The target is a pyocin knob domain-containing protein from Corynebacterium, and the sequence shown may be just one domain of it. The site is mostly loops, with a short helical stretch and part of a strand.

Target sequence: MALRKIGGPVTELGSEDLNTITRTGVYVQPRNRDAKNAANYPISRAGLLEVHTLGVFTFQRYTAYESNGIFTRSYYNYRDVWEPWTRILTE

Starting binder, a 124-residue nanobody: QVQLQESGGGLVQAGDSLRLSCAASGRTDDIYGMGWFRQAPGKEREFVAGIYLSGGTTHYADFVKGRFTISRDNVKNTVYLQMNSLKPEDTAVYYCAASLYNLSLRRKENYNYWGQGTQVTVSS

All structures and outcomes here are computed predictions, untested by experiment. Residues are numbered sequentially along each chain, without an antibody numbering scheme. Each trial mutates the current lead, the best binder so far.

At the start, the nanobody's CDR1 loop meets target K36, Y41, I43, S44 and R45. Its CDR3 loop reaches target Y41 to I43, F71 and W85 to R87.

What does Y32R+S54G+N102Q do to the starting design? It ranks higher and becomes the current lead. In CDR1, Y32 lies against target I43 and S44 and hydrogen-bonds to the Y41 backbone. R32 keeps these contacts, rests on Y41, and adds hydrogen bonds to target S44 and the backbone of A35 and K36. Arginine's long reach and multiple donors plausibly suit exposed backbone carbonyls.

In CDR3, Q102 keeps the backbone bond to target P42, trades a bond to Y41 for one to N40, and reaches W85. G54 in CDR2 now grazes target A39. Elsewhere, binder Y101 gains a hydrogen bond to target R87, S104 meets target P84, and D29 loses its backbone bond to target K36. No single mutation can take the credit.

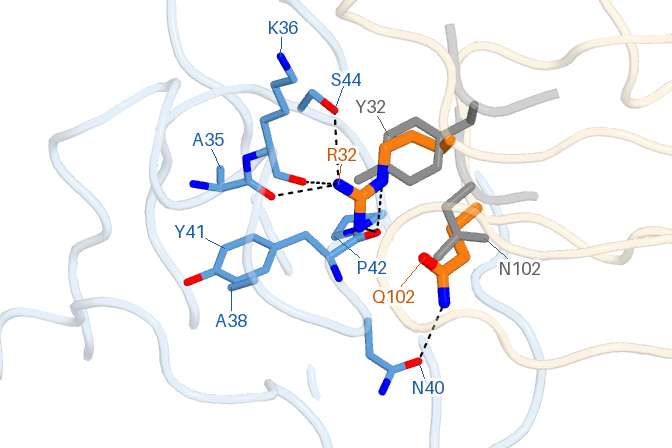
Y32R and N102Q near target A35, K36, N40, Y41, P42 and S44, with old side chains gray, new ones orange and target residues blue. Dashes in these pictures mark polar contacts in a single prediction; some don't hold up in repeat predictions, and the text doesn't count them.

How does D29K+Y52W+Y101K fare? It ranks far lower and is dropped. In the current lead, D29 forms a salt bridge with target K36, Y52 brushes target P84, and Y101 rests on target I43, F71 and R87. The variant cannot be placed reliably, but lysines near K36 and R87 could bring charge repulsion.

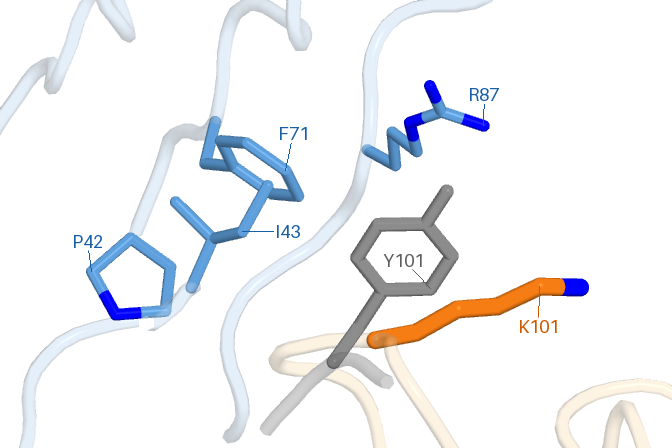
Y101K, overlaid on the current lead's pose, with target I43, F71 and R87.

What follows from R32E+G55M? Predicted affinity is much lower, and the binder's position is uncertain. Glutamate cannot donate the hydrogen bonds that R32 makes to the target backbone. G55 has no steady contact to lose, although methionine there could also matter.

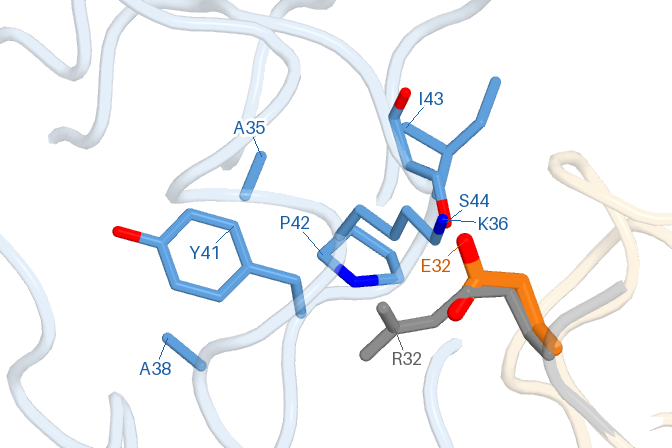
R32E, overlaid on the current lead's pose, with target A35, K36, Y41 and S44.

Where does L100K+S104N+L105Y, all in CDR3, stand? It ranks higher, and all three mutations join the current lead. K100 skims target P42 and I43 as leucine does, N104 keeps serine's contact with target P84, and neither residue at 105 steadily touches the target. Binder Y101 loses its hydrogen bond to target R87. The contacts do not explain the gain.

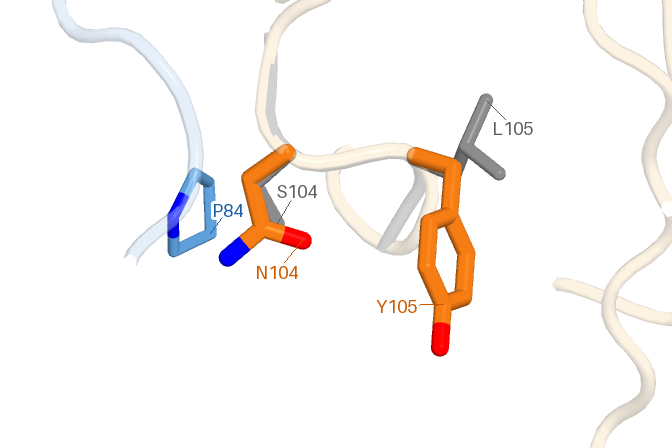
S104N and L105Y with target P84.

What is the effect of R32L+K100F? The variant is predicted to bind far worse. Binder R32 by now bonds to the backbone of target A38 as well, whereas L32 keeps only a nonpolar contact with target I43. F100 stays as peripheral as lysine, so the lost hydrogen bonds are the likelier cause.

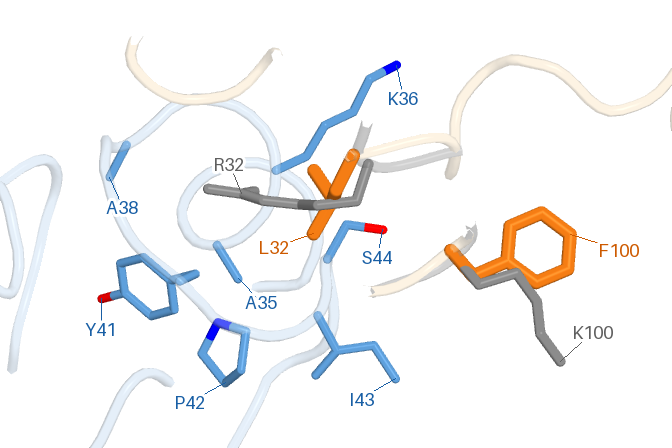
R32L and K100F with target A35, K36, A38 and Y41 to S44.

How does R32Q+Y101W compare? It ranks far lower. Q32 still touches target I43 and bonds to S44, but the shorter side chain makes none of arginine's backbone bonds. W101 covers target I43, F71 and R87 as tyrosine does, while binder Q102 loses its bond to target N40. Polarity alone seems insufficient at position 32.

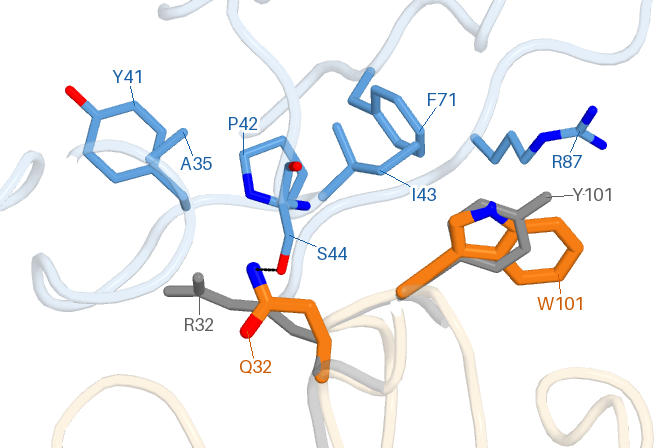
R32Q and Y101W with target Y41, I43, S44, F71 and R87.

What happens with I31L+R32P+G54H? Predicted affinity is far lower, with no dependable model of the complex. Binder I31 only grazes target S44, but proline cannot replace R32's hydrogen bonds and may bend CDR1. Histidine may also crowd target K36 to A39, which G54 skims.

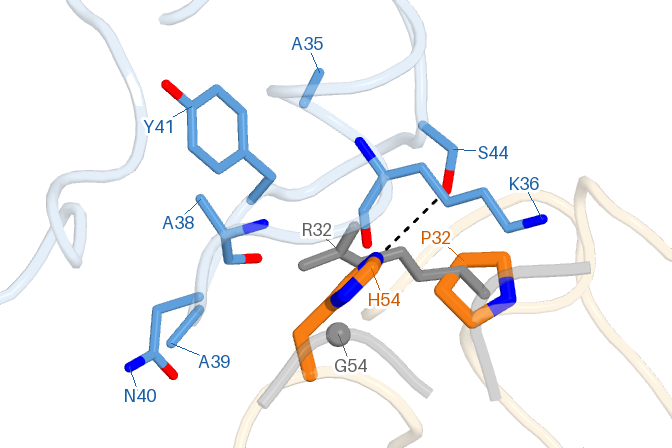
G54H and R32P with target K36, A38, A39 and Y41.

And with R32I+G55Y+Q102Y? This design ranks far lower, and its contacts cannot be trusted. It gives up both R32's donors and the Q102 amide that bonds to target N40. It also puts a large ring where G55 lightly touches target N37 and A39. Any of these could contribute.

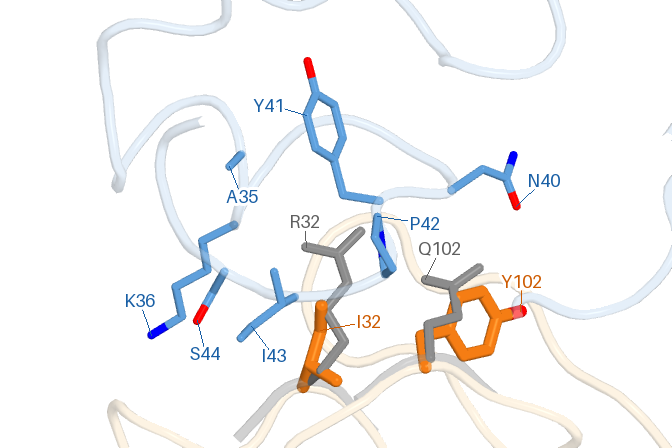
R32I and Q102Y with target K36, N40, Y41 and P42.

How does R32D+G54W+N104F turn out? It is predicted to bind much worse and finds no clear placement. Short, negative aspartate is a poor partner for the target carbonyls around R32. The rings add bulk beside target K36 to A39 and P84, at a cost that cannot be separated out.

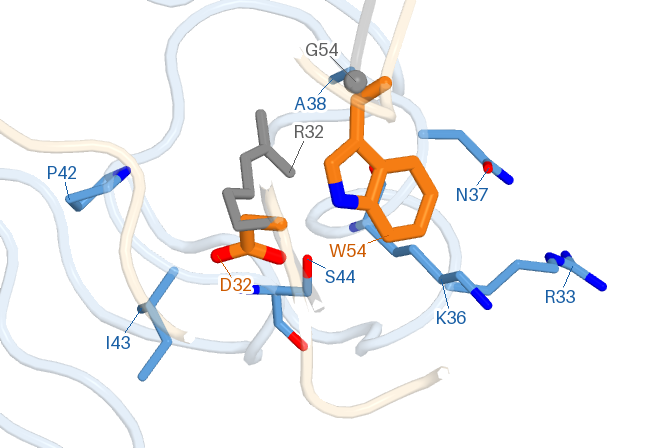
R32D and G54W, overlaid on the current lead's pose, with target K36, N37, A38 and S44.

What comes of Y101T+N104W? It ranks far lower, with an uncertain pose, even though R32 is intact. Threonine is probably too small to span target I43, F71 and R87 as Y101 does, and tryptophan may not fit where N104 meets target P84.

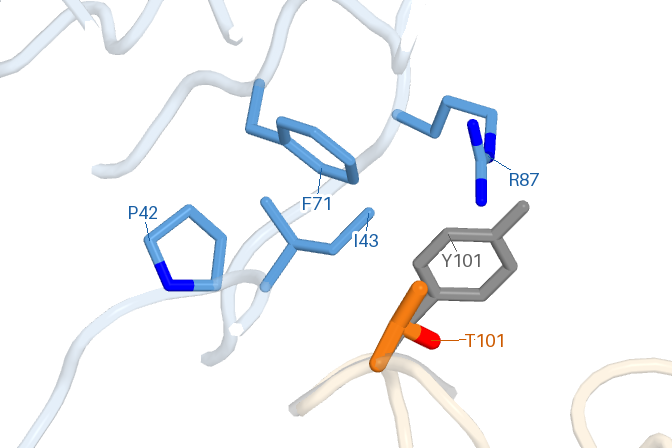
Y101T with target P42, I43, F71 and R87.

Where does I31Q+Y101I land? Its predicted affinity is much lower, and no reliable complex emerges. Binder I31 has only a glancing contact with target S44, so suspicion falls on position 101. Isoleucine is hydrophobic but lacks the flat ring that tyrosine lays against target I43, F71 and R87.

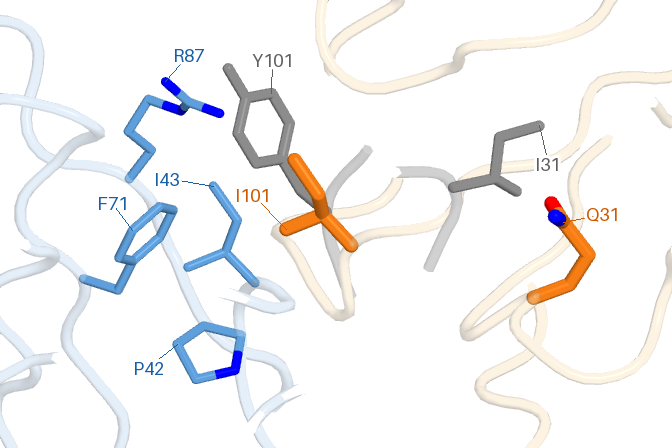
Y101I and I31Q with target I43, F71 and R87.

What does R32F+K100I do? It ranks far lower, leaving the binding geometry unresolved. K100 sits at the fringe of target P42 and I43. The likelier problem is at position 32, where phenylalanine offers bulk but no side-chain donors for the target backbone.

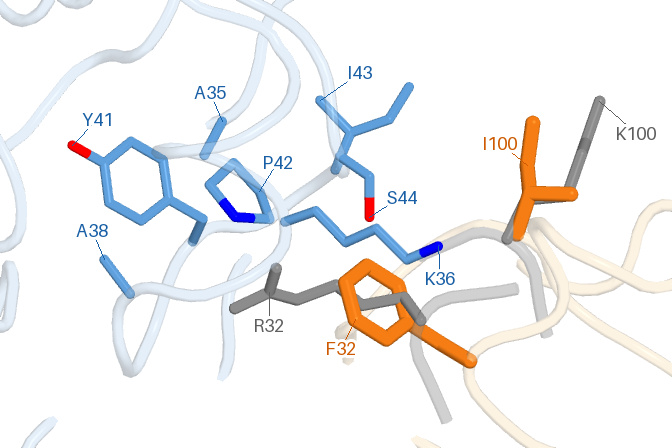
R32F and K100I with target A35, K36, Y41, P42 and I43.

How does D29G+R32Y+G54I perform? It is predicted to bind far worse and has no trustworthy pose. Tyrosine makes fewer hydrogen bonds than R32, but the starting design docks with it, so the other mutations may share the blame. They remove D29's light contact with target K36 and enlarge the residue facing target K36 to A39.

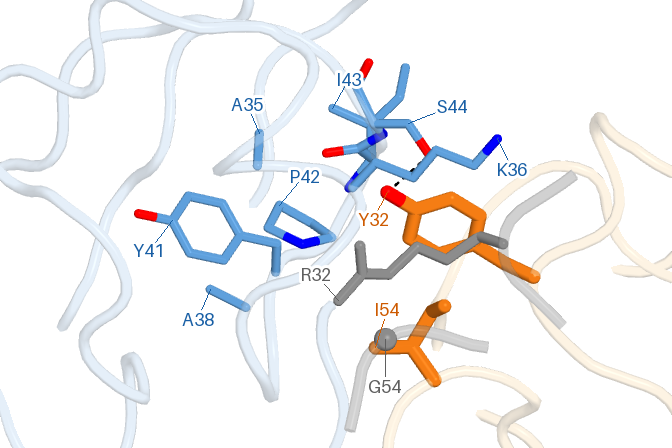
R32Y and G54I with target A35, K36, A38 and Y41.

What about G54S+Y101F+Q102S? Predicted affinity is far lower, and the new contacts are unclear. S54 restores the starting residue, F101 keeps the ring without its hydroxyl, and S102 is probably too short to bond to target N40 as glutamine does. The trial does not show which change matters most.

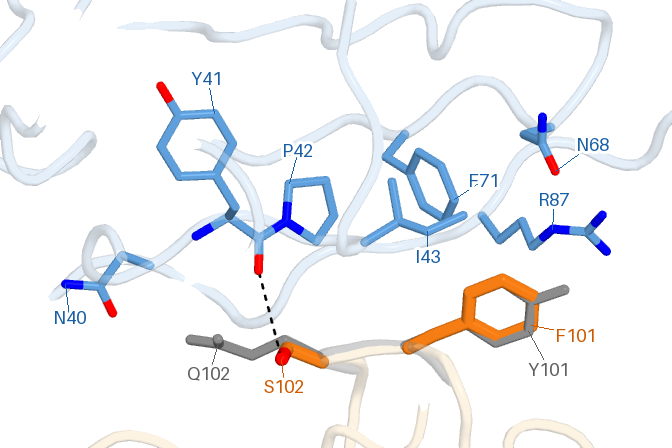
Y101F and Q102S with target N40, P42, F71 and R87.

What results from D30E+G54V? The variant ranks higher and becomes the current lead. D30 has no steady contact in the preceding lead, while the longer E30 forms a salt bridge with target R45. V54 turns glycine's glancing contacts into packing against target A38 and A39, whose methyl groups suit a small hydrophobic partner. Binder Q102 loses its packing against target N40 but keeps the hydrogen bond. Either mutation, or both, may supply the gain.

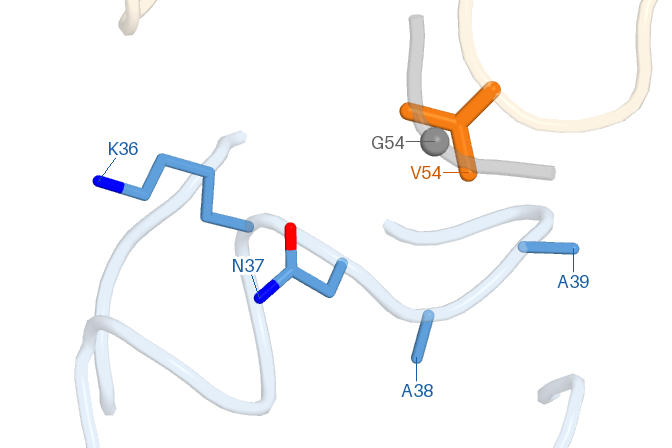
G54V with target K36, N37, A38 and A39.

How does E30S+V54I+Q102G measure up? It ranks far lower and cannot be positioned with confidence. Serine removes the charge that pairs with target R45, and glycine removes the side chain that meets target N40 and P42. These losses obscure whether isoleucine fits against target A38 and A39.

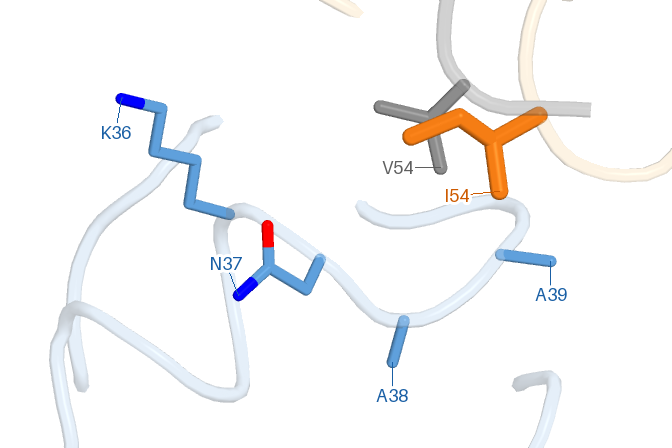
V54I with target K36 to A39.

What is the outcome of E30V+Y101W? It is predicted to bind much worse. V30 loses the salt bridge to target R45 and makes no steady contact. W101 still lies on target I43, F71 and R87 but lacks the hydrogen bond to R87 that Y101 has regained in the current lead. Both polar losses may count.

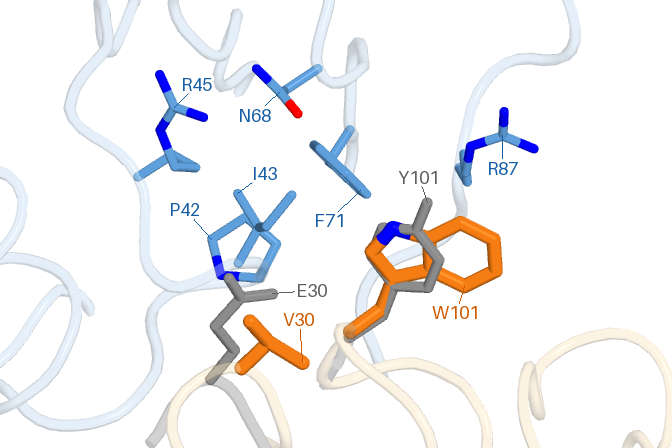
Y101W and E30V with target I43, R45, F71 and R87.

How does E30D+R32Y+L53W fare? Predicted affinity is much lower, and the pose is doubtful. Positions 30 and 32 revert to their starting residues, probably weakening the bridge to target R45 and the bonds to the target backbone. L53 has no steady contact, so tryptophan's part is unclear.

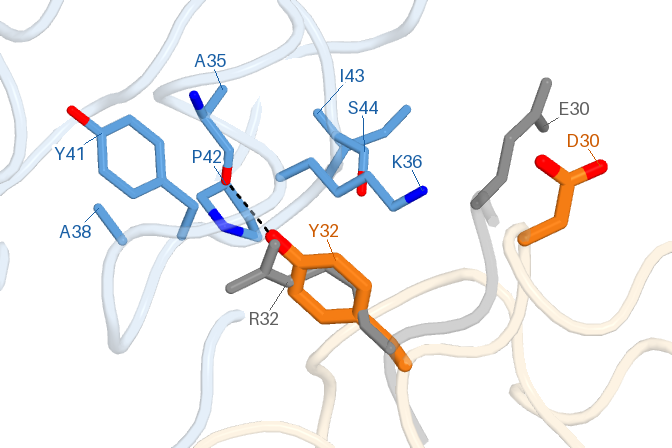
R32Y and E30D with target A35, K36, A38, Y41 and S44.

What does D29T+Y52S+L103I bring? It ranks far lower, with no well-defined complex. Threonine cannot keep the salt bridge that D29 makes with target K36 in the current lead, while Y52 only brushes target P84. Isoleucine branches nearer the backbone than L103 and may fit less well against target F71 and W85 to R87.

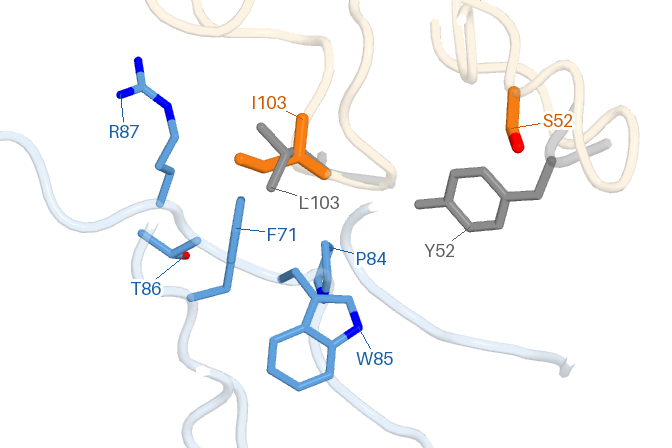
L103I and Y52S with target F71 and P84 to R87.

The best design overall carries D30E+Y32R+S54V+L100K+N102Q+S104N+L105Y. It ranks far higher than the start, and its interface is predicted with moderate confidence.

Final sequence: QVQLQESGGGLVQAGDSLRLSCAASGRTDEIRGMGWFRQAPGKEREFVAGIYLVGGTTHYADFVKGRFTISRDNVKNTVYLQMNSLKPEDTAVYYCAASKYQLNYRRKENYNYWGQGTQVTVSS

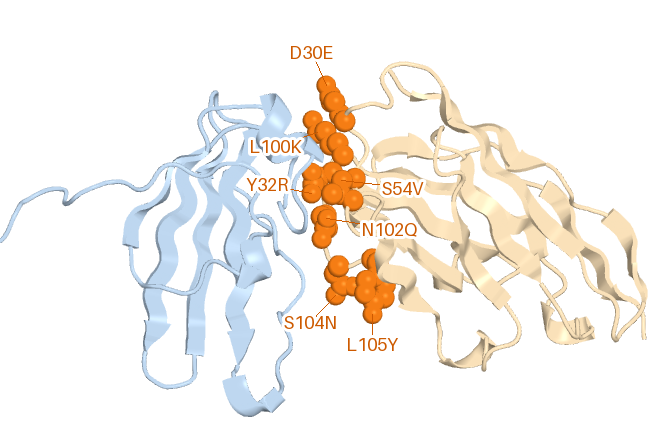
The final complex, with the target pale blue, the binder pale orange and side chains that differ from the start as orange spheres.

The predictions favor arginine at binder position 32, donating hydrogen bonds to target S44 and the backbone of A35, K36, A38 and Y41. Every variant that replaces it ranks far lower. So does every variant that replaces binder Y101, whose ring covers target I43, F71 and R87. Beside it, the favored design has glutamine at 102 for target N40 and P42, leucine at 103 for target F71 and W85 to R87, and a modest polar side chain at 104 for target P84. Acidic residues at 29 and 30 pair with target K36 and R45, and valine at 54 fits against target A38 and A39.

The predictions disfavor acidic, nonpolar or shorter residues at 32, any departure from tyrosine at 101, large rings at 54 or 104, trimming Q102, and removing the acidic partners of target K36 and R45. Because every trial changes several residues together, each of these preferences remains an inference.